# Editing a nanobody against a Campylobacterota GGDEF domain-containing protein

The target was a GGDEF domain-containing protein from Campylobacterota: MLTFERRNKNDLSFHEDEIKLAQKMMDRLRSTVEFLYYLMDRKEGLSFTMILFSSDDLKLESLLDKWKRQTDILYEIDKTNNIYVLLCQSTDMEGGEQFAEILMSNVRMHGGKSSYCVQTEVKTTSYTIQEIIFTMVEKYIDIRQEKAFNKVFFTKLGEIEYL

The starting nanobody, numbered sequentially rather than by an antibody scheme, was: QLQLVESGGGLVQPGGSLRLSCAASGFTSVVSWSAWVRQPHGKGLEYIATISFAGLLKYYSDSVKGRFTISRDNAKNTLYLQMNSLKPEDTAMYYCARLVFLGSGLKYYKGQGTQVTVSS

This is the structural model for those sequences.
Amino acid sequence: MLTFERRNKNDLSFHEDEIKLAQKMMDRLRSTVEFLYYLMDRKEGLSFTMILFSSDDLKLESLLDKWKRQTDILYEIDKTNNIYVLLCQSTDMEGGEQFAEILMSNVRMHGGKSSYCVQTEVKTTSYTIQEIIFTMVEKYIDIRQEKAFNKVFFTKLGEIEYL
Amino acid sequence: QLQLVESGGGLVQPGGSLRLSCAASGFTSVVSWSAWVRQPHGKGLEYIATISFAGLLKYYSDSVKGRFTISRDNAKNTLYLQMNSLKPEDTAMYYCARLVFLGSGLKYYKGQGTQVTVSS
């Protein structure tokens, strides 16, 4: 069970929730990201945006399917904790932000009080799926611990540079 | 074979500063969680600072909070500990440690350590 509560700081075990969530995301997303990477390696200018989205008090299951574009792909990451990923093809950081703001507004209009949102634009194939996912999950945990709901947060993969 | 090598230790006066580094070599996996652990002579290990993979989640023991800063440079595969306002009780062997994600499993690594001595 994912709790997102503050944990003991005296060893490395406090990463357990991060690892569990990241593994669920990898299980759902790996094949699709690998295929998108194949396409991106063959065609310049292709990119996609991943939006990690959750709500504490509004079931998102069928609602996100109604609110997304036809070209977006919806993944259920953790039904119990109401955590989803939207994979938005050919969508840059600004477009993803505008879409995420609409999603959060829709949650509030449907009676939800809080939603959490982290997004990243993937413009290169030089990062592994693990690097993308763990960076996003880490930010998600950070904003959950700070209770920073109803705001769009970003991760930039350029801050993870490997030579 | 992954190796962790600490450096930057030495003798320093109370109130001084040191910057420890931990270089990782022989491994291409980049997803890891890292820590600085110290052991005063004749005493047990104390986890003093930890940092998540992307550097967004940092934790400090009460004994070093406000004086020490953990950081990492994933491009250089290097972990740092900036130690300010050093006290005699900070005298210890300092080790870096990593918990490395290897897909289906986790593997723990610890370096050989670097000595920090804070004395007049």
């Amino acid at each position: 069970m994912l709790t997102f509560e503050r944990r003991n700081k005296n060893d490395l075990s406090f990463h357990e929730d991060e690892i569990k969530l990241a593994q669920k995301m990898m299980d759902r997303l790996r094949s699709t990201v690998e295929f998108l990477y194949y396409l991106m390696d063959r065609k310049e200018g292709l990119s996609f945006t991943m939006i990690l989205f959750s709500s504490d008090d509004l079931k998102l299951e069928s609602l996100l399917d109604k609110w997304k574009r036809q070209t977006d792909i919806l993944y259920e990451i953790d039904k119990t904790n109401n955590i989803y990923v939207l994979l938005c093809q050919s969508t840059d950081m600004e477009g993803g932000e505008q879409f995420a703001e609409i999603l959060m507004s829709n949650v509030r209009m449907h009676g939800g009080k809080s939603s959490y949102c982290v997004q990243t634009e993937v413009k290169t194939t030089s990062y592994t799926i693990q690097e993308i996912i763990f960076t996003m999950v880490e930010k998600y945990i950070d904003i959950r611990q700070e209770k920073a709901f109803n705001k769009v947060f970003f991760t930039k993969l350029g801050e993870i540079e490997y030579l | 074979q992954l190796q962790l090598v600490e450096s930057g230790g030495g003798l320093v006066q109370p109130g001084g500063s040191l910057r420890l580094s931990c270089a990782a070599s022989g491994f291409t996996s980049v997803v890891s969680w890292s820590a600085w652990v110290r052991q005063p002579h004749g005493k047990g290990l104390e986890y003093i600072a930890t940092i998540s993979f992307a550097g967004l989640l940092k934790y400090y023991s009460d004994s070093v909070k406000g004086r020490f800063t953990i950081s990492r440079d994933n491009a250089k595969n290097t972990l740092y500990l900036q130690m300010n306002s050093l006290k005699p009780e900070d005298t210890a062997m300092y080790y870096c440690a990593r918990l490395v994600f290897l897909g289906s499993g986790l593997k723990y690594y610890k370096g050989q350590g670097t000595q920090v001595t804070v004395s007049s």

All structures and binding changes here were computed rather than measured, and reflect how a prediction judged each variant's interface.

## W33→F

The binder with W33→F was predicted to be a stronger hit than the starting design. The tryptophan had rested against target H15, E18, I19 and F134, with a hydrogen bond to E18. Phenylalanine gave up that bond but kept the same neighbours. Among other adjustments, binder T50 gained a hydrogen bond to target H15, and binder F101 left target Q23 and M26 for I19. The smaller ring probably fitted this partly hydrophobic patch well enough to outweigh the lost bond, and the edit was carried forward.

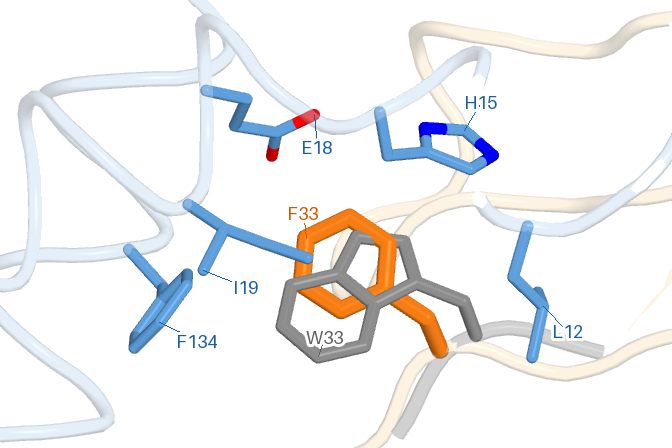
W33→F beside target L12, H15, E18, I19 and F134, with the old side chain gray, the new one orange and target residues blue. The close-ups each come from a single predicted structure, whose polar contacts are dashed; the text counts only contacts that most of the models share.

## F53→W

After F53→W, predicted binding remained comparable to that of the best design so far. Phenylalanine had touched target E131 and I160; tryptophan kept E131, lost I160 and made a backbone hydrogen bond to target E138. Binder A54 and N74 also lost contacts with target E138 and I160, respectively. Gains and losses apparently cancelled, and F53 stayed.

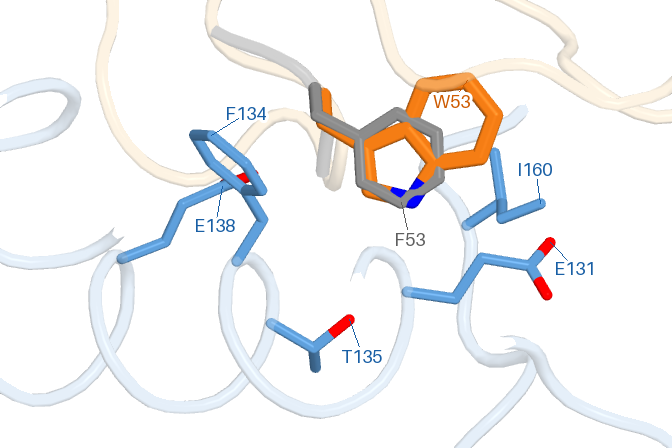
F53→W with target E131, F134, T135, E138 and I160.

## A54→L + L106→I

With A54→L + L106→I, the modelled complex seemed more tightly bound. Binder A54, in the second binding loop (CDR2), had contacted only target E138. Leucine preserved that packing and the backbone hydrogen bond while reaching target T135 and I160, so that it spanned a helix and the C-terminal loop. At binder position 106, both side chains merely grazed target Q23. The added nonpolar surface at 54 was the likelier cause, although neither edit was tried alone. Both were kept.

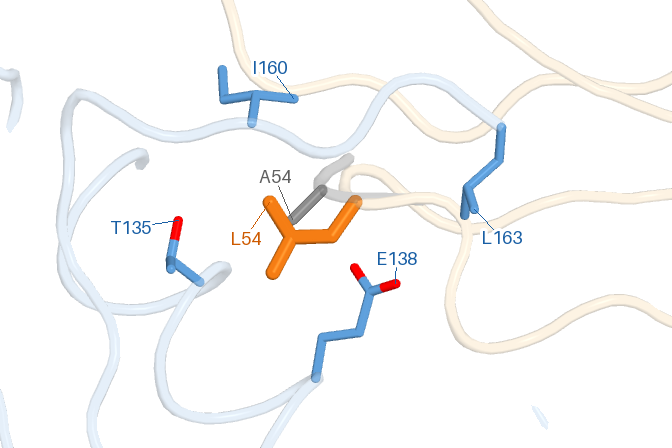
A54→L with target T135, E138, I160 and L163.

## G103→E + S104→Y

The variant carrying G103→E + S104→Y was a comparable hit to the best design so far in the prediction. Both positions lay in the binder's third binding loop, CDR3. A glutamate might have paired with target R30, but like the glycine it only brushed R30 and Q130. Neither serine nor tyrosine at 104 found a lasting partner, and the pair was left behind.

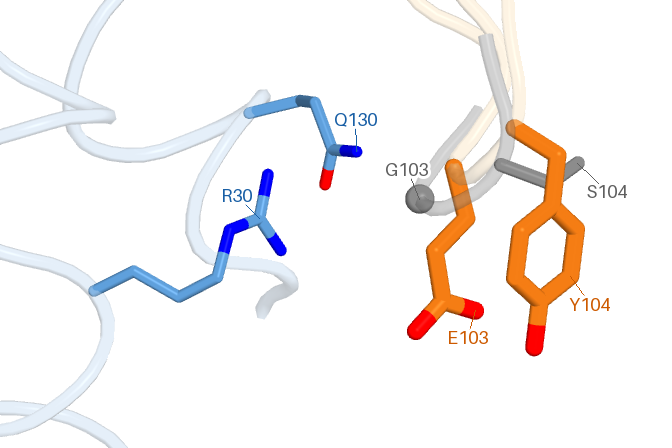
G103→E + S104→Y with target R30 and Q130.

## G105→S

Computed binding was about the same after G105→S. Neither residue made consistent contact with the target, so the new hydroxyl had little to work with. A hydrogen bond appeared between the backbone of binder G103 and target Q130, without evident benefit. Glycine was retained.

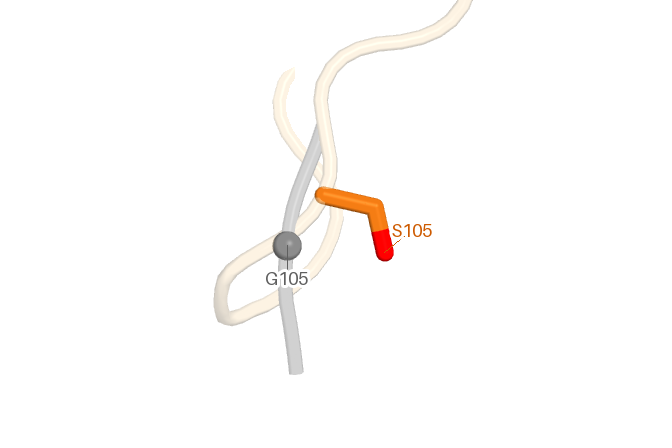
G105→S, with no target residue near enough to be drawn.

## G55→S

With G55→S, the predicted complex seemed more loosely bound than the best design so far. The backbone at this CDR2 position still hydrogen-bonded to target E138, so the contacts did not explain the loss. Glycine can adopt backbone angles that are costly for other residues, and the loop may have needed that freedom to curl around the carboxylate. The edit was dropped.

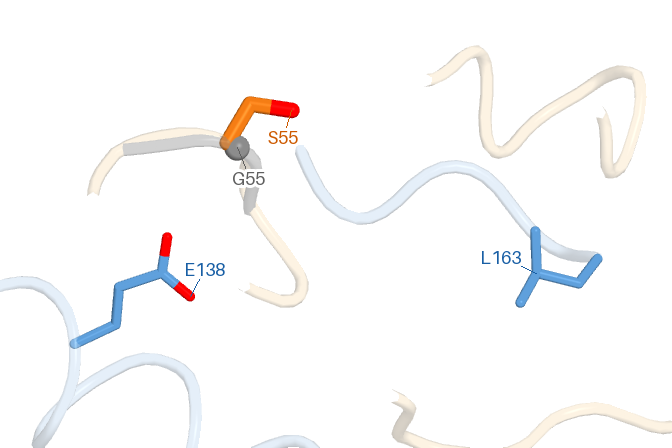
G55→S with target E138 and L163.

## L57→Y + L99→T

The binder with L57→Y + L99→T was predicted to be a far weaker hit. Binder L57 had lain along the target helix at E138, I141 and D142. Tyrosine stopped packing against I141 and instead hydrogen-bonded to the backbone of I141 and D142. Binder position 99 stayed marginal, exchanging faint contacts with target F4 and I19 for a faint one with L12.

The whole nanobody shifted, and its S52 and Y59 lost their packing against target E138 and H15, respectively. A long, polar-tipped ring may have been a poor substitute for leucine against I141, though the threonine could have contributed too. Neither edit was kept.

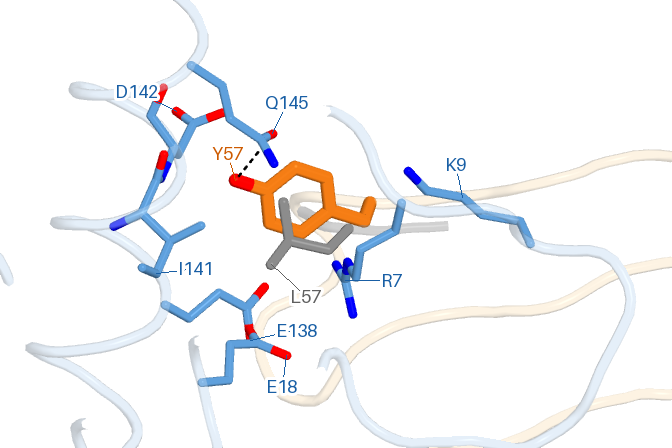
L57→Y with nearby target residues, including E138, I141, D142 and Q145.

## T50→S + Y59→L

Predicted binding deteriorated after T50→S + Y59→L. Serine kept the threonine's hydrogen bond to target H15 and added contact with F14, while leucine touched target F14 and H15 as the tyrosine had. The list of partners therefore offered no explanation. Perhaps an aromatic face suited those target rings better, or the threonine methyl helped the local fit; the variant could not separate these ideas. T50 and Y59 remained.

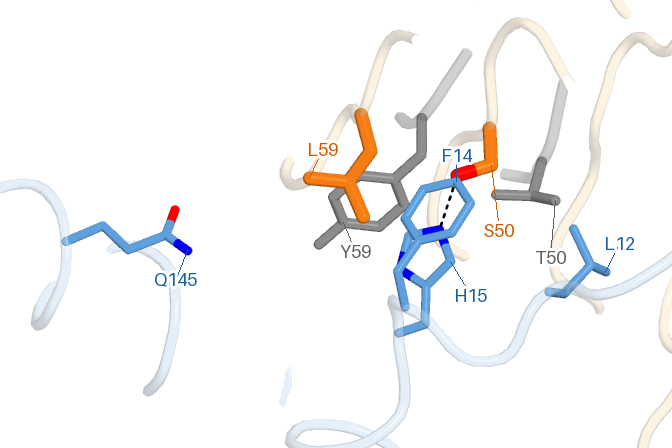
T50→S + Y59→L with target L12, F14, H15 and Q145.

## G55→R

With G55→R, the complex seemed far more loosely bound in the prediction. Glycine had offered its backbone to target E138, but the arginine variant could not be placed reliably on the target, leaving no new contacts to interpret. A positive charge near target E138 and E161 was evidently not enough. Taken with the serine result, this suggested a turn that tolerated side chains poorly, and G55 stayed.

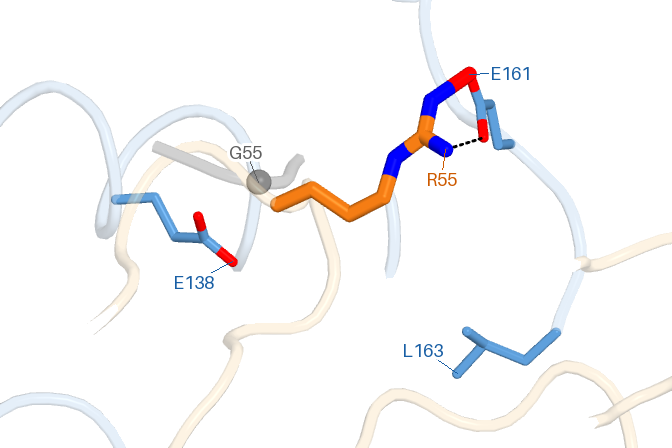
G55→R with target E138, E161 and L163.

## Y108→F

The Y108→F variant was computed to be a comparable hit to the best design so far. Binder Y108 had leaned on F4, near the target's N-terminus, whereas phenylalanine held no persistent contact. Binder L99 meanwhile settled against target L12. The tyrosine's contact appeared dispensable, but the edit offered no advantage and was not adopted.

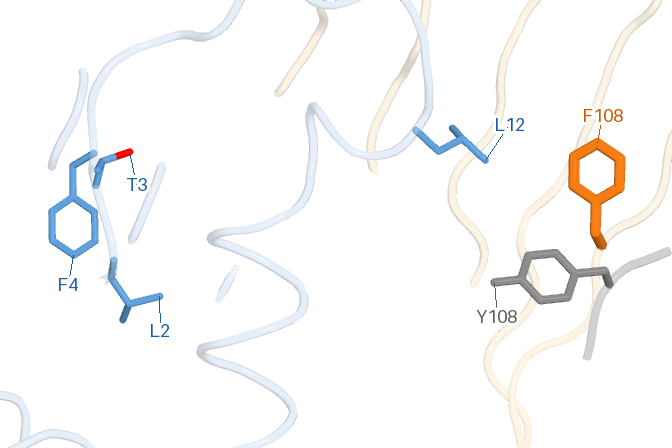
Y108→F with target L2, T3, F4 and L12.

## Y108→M

Modelled binding improved after Y108→M. Methionine also gave up the packing against target F4 and only skimmed T3, so direct contacts did not account for the gain. Since phenylalanine had been neutral, losing the hydroxyl was unlikely to be the whole reason; a flexible chain may have been easier to accommodate than either ring. This variant became the best design so far.

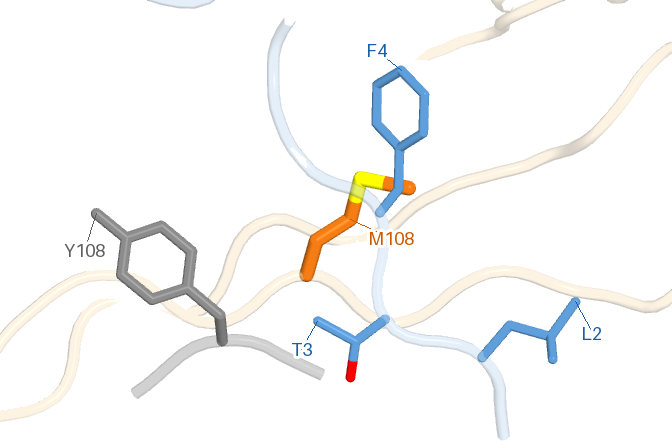
Y108→M with target L2, T3 and F4.

## F53→W in the presence of L54, I106 and M108

With F53→W on this newer background, the predicted complex seemed just as tightly bound. Phenylalanine had been touching target I160 and L163. Tryptophan covered target E131, F134, T135 and I160 and preserved the backbone hydrogen bond to E138. Broader contact with the helix brought no net benefit, so F53 again stayed.

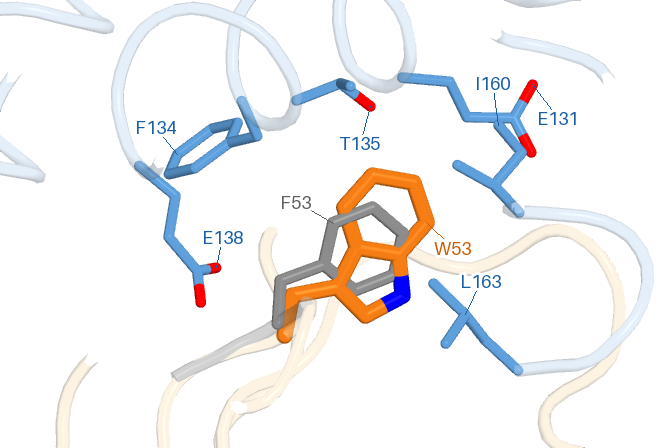
F53→W with target E131, F134, T135, E138, I160 and L163.

## L56→K

The binder with L56→K was predicted to be a far weaker hit than the best design so far. Leucine had lain across target E138, K139 and D142 while its backbone hydrogen-bonded to E138. With lysine, no dependable binding arrangement emerged. Although those target residues were charged, leucine had probably been using the nonpolar stems of their side chains, and lysine may also have been repelled by target K139. The edit was discarded.

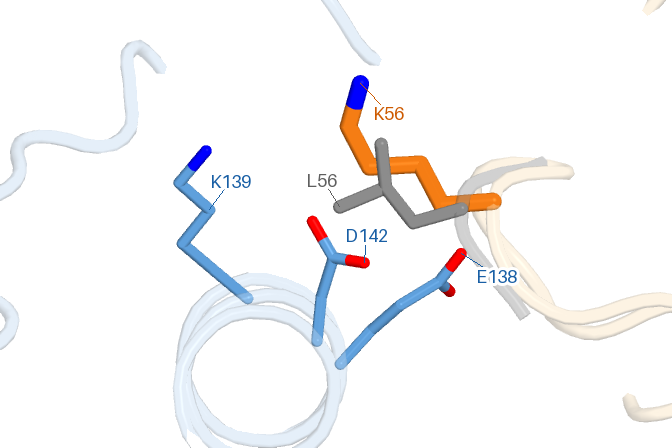
L56→K with target E138, K139 and D142.

## S29→N

Predicted binding improved after S29→N. Serine, in the binder's first binding loop, had lightly touched target E131; asparagine did the same and also just reached Y162. The firmer changes were elsewhere: binder F53 exchanged target L163 for Y162, binder L54 picked up target I160, and binder T50 met target F14. The benefit may thus have been indirect, through a better seating of the target's C-terminal loop. N29 was carried forward.

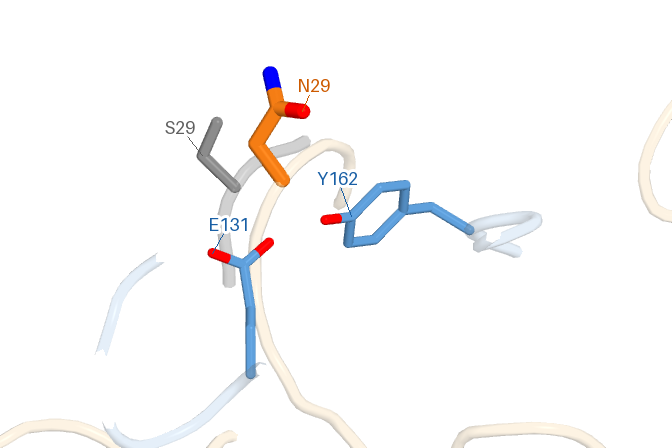
S29→N with target E131 and Y162.

## S52→R + Y109→N

With S52→R + Y109→N, the modelled complex seemed far more loosely bound. Binder S52 had sat against target E138 and hydrogen-bonded to it, while binder Y109 had no regular target partner. The variant's position on the target was too uncertain to read contacts from. Arginine plausibly overcrowded the space around E138, but losing Y109 might also have disturbed the nanobody's own packing. Both edits were dropped.

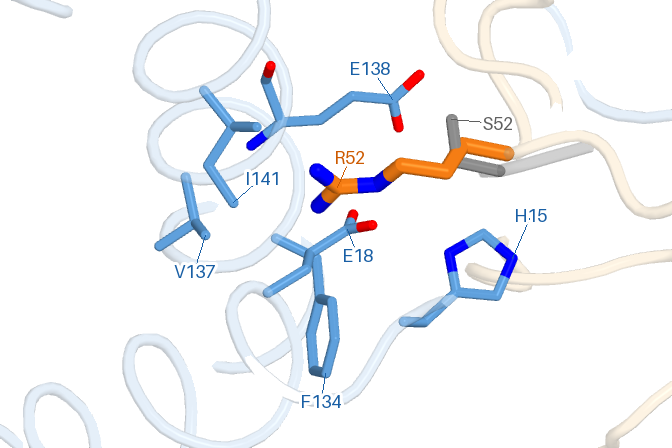
S52→R, with the variant laid onto the earlier design's pose, beside target H15, E18, F134, V137, E138 and I141.

## V31→I

The V31→I variant was predicted to be a hit comparable to the best design so far. Isoleucine touched target Q130, E131 and F134, just as valine had. Binder N29 and N74 gained packing against target Y162, but N74 lost a hydrogen bond to target E161 and binder L54 lost target I160. The extra carbon seemed tolerated without being useful, and valine remained.

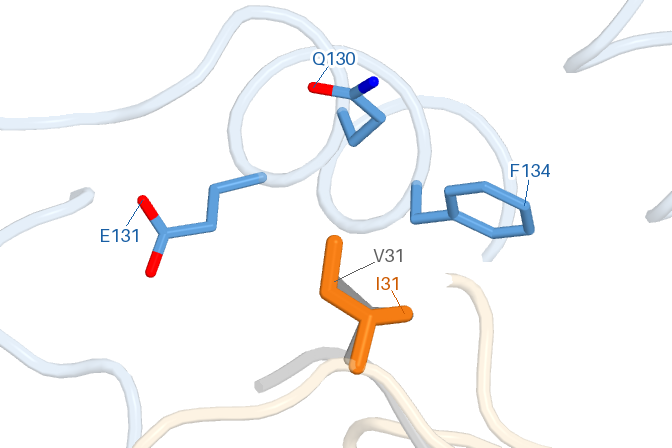
V31→I with target Q130, E131 and F134.

## F53→Y

Computed binding deteriorated sharply after F53→Y. Phenylalanine had nestled among target T135, I160 and Y162; tyrosine lost all that packing and kept only the backbone hydrogen bond to target E138. The nanobody moved, its T50 no longer packed against target F14 and H15, and its R72 lost a hydrogen bond to the backbone of target E161. Because the larger tryptophan had been tolerated on earlier backgrounds, size alone was an unlikely cause. More probably, a hydroxyl at the ring's tip was hard to accommodate there. The edit was not kept.

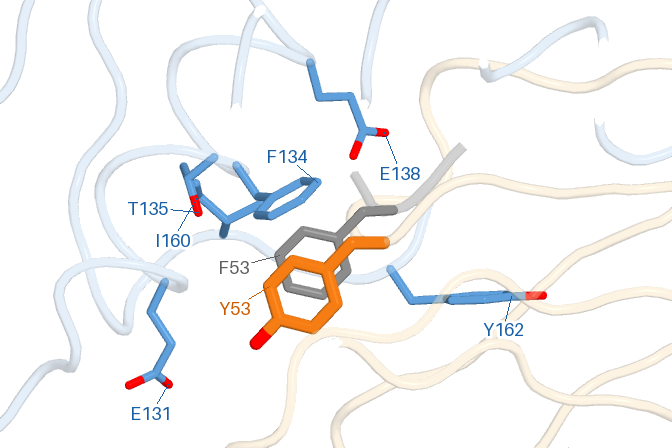
F53→Y with target E131, F134, T135, E138, I160 and Y162.

## The final design and what the target wants

The best design overall carried S29→N + W33→F + A54→L + L106→I + Y108→M. It was predicted to bind far better than the starting nanobody, with a confidently modelled interface.

Its sequence was: QLQLVESGGGLVQPGGSLRLSCAASGFTNVVSFSAWVRQPHGKGLEYIATISFLGLLKYYSDSVKGRFTISRDNAKNTLYLQMNSLKPEDTAMYYCARLVFLGSGIKMYKGQGTQVTVSS

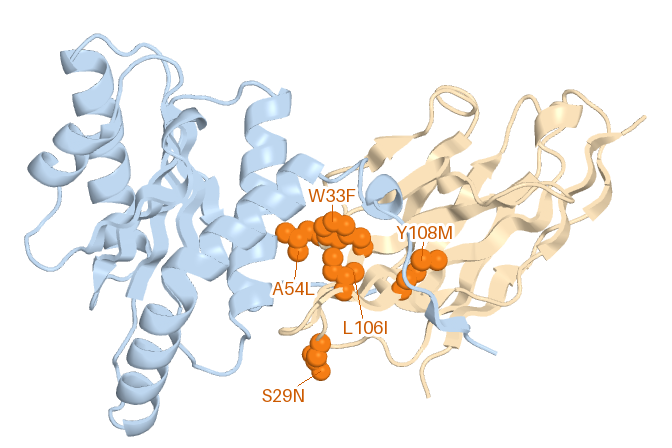
The whole final complex, with the target pale blue, the binder pale orange and the side chains that differ from the start as orange spheres.

Above all, the predictions favored a CDR2 that cradled target E138, using the hydroxyl of binder S52 and the backbone of residues 53 to 56. The preferred loop had a small serine at 52, phenylalanine at 53 (tryptophan did about as well where tried) and glycine at 55. Its leucines at 54, 56 and 57 covered the target helix from T135 to D142, with binder F53 and L54 also reaching the target's C-terminal loop. The evidence for positions 52, 54 and 57 came from paired edits and was less certain.

On the neighbouring patch around target H15, I19 and F134, the predictions favored phenylalanine over tryptophan at binder position 33, with a branched aliphatic residue at 31 and the T50 and Y59 pair left intact. Binder F101 added aromatic packing there, while binder R72, N74 and R98 hydrogen-bonded to the target's tail at E161 and L163, though these positions were never varied. At the binder's margins, asparagine at 29 and methionine at 108 were preferred despite little direct contact, whereas edits at 103 to 105 made no clear difference.

The things to avoid, by these predictions, lay mostly in CDR2: a side chain at 55, tyrosine at 53, lysine at 56 and probably arginine at 52 or tyrosine at 57. Acidic as this face of the target was, every variant that put a long positive side chain into that loop had far weaker predicted binding. The predictions instead favored neutral hydrogen-bond donors around target E138, flanked by close nonpolar packing.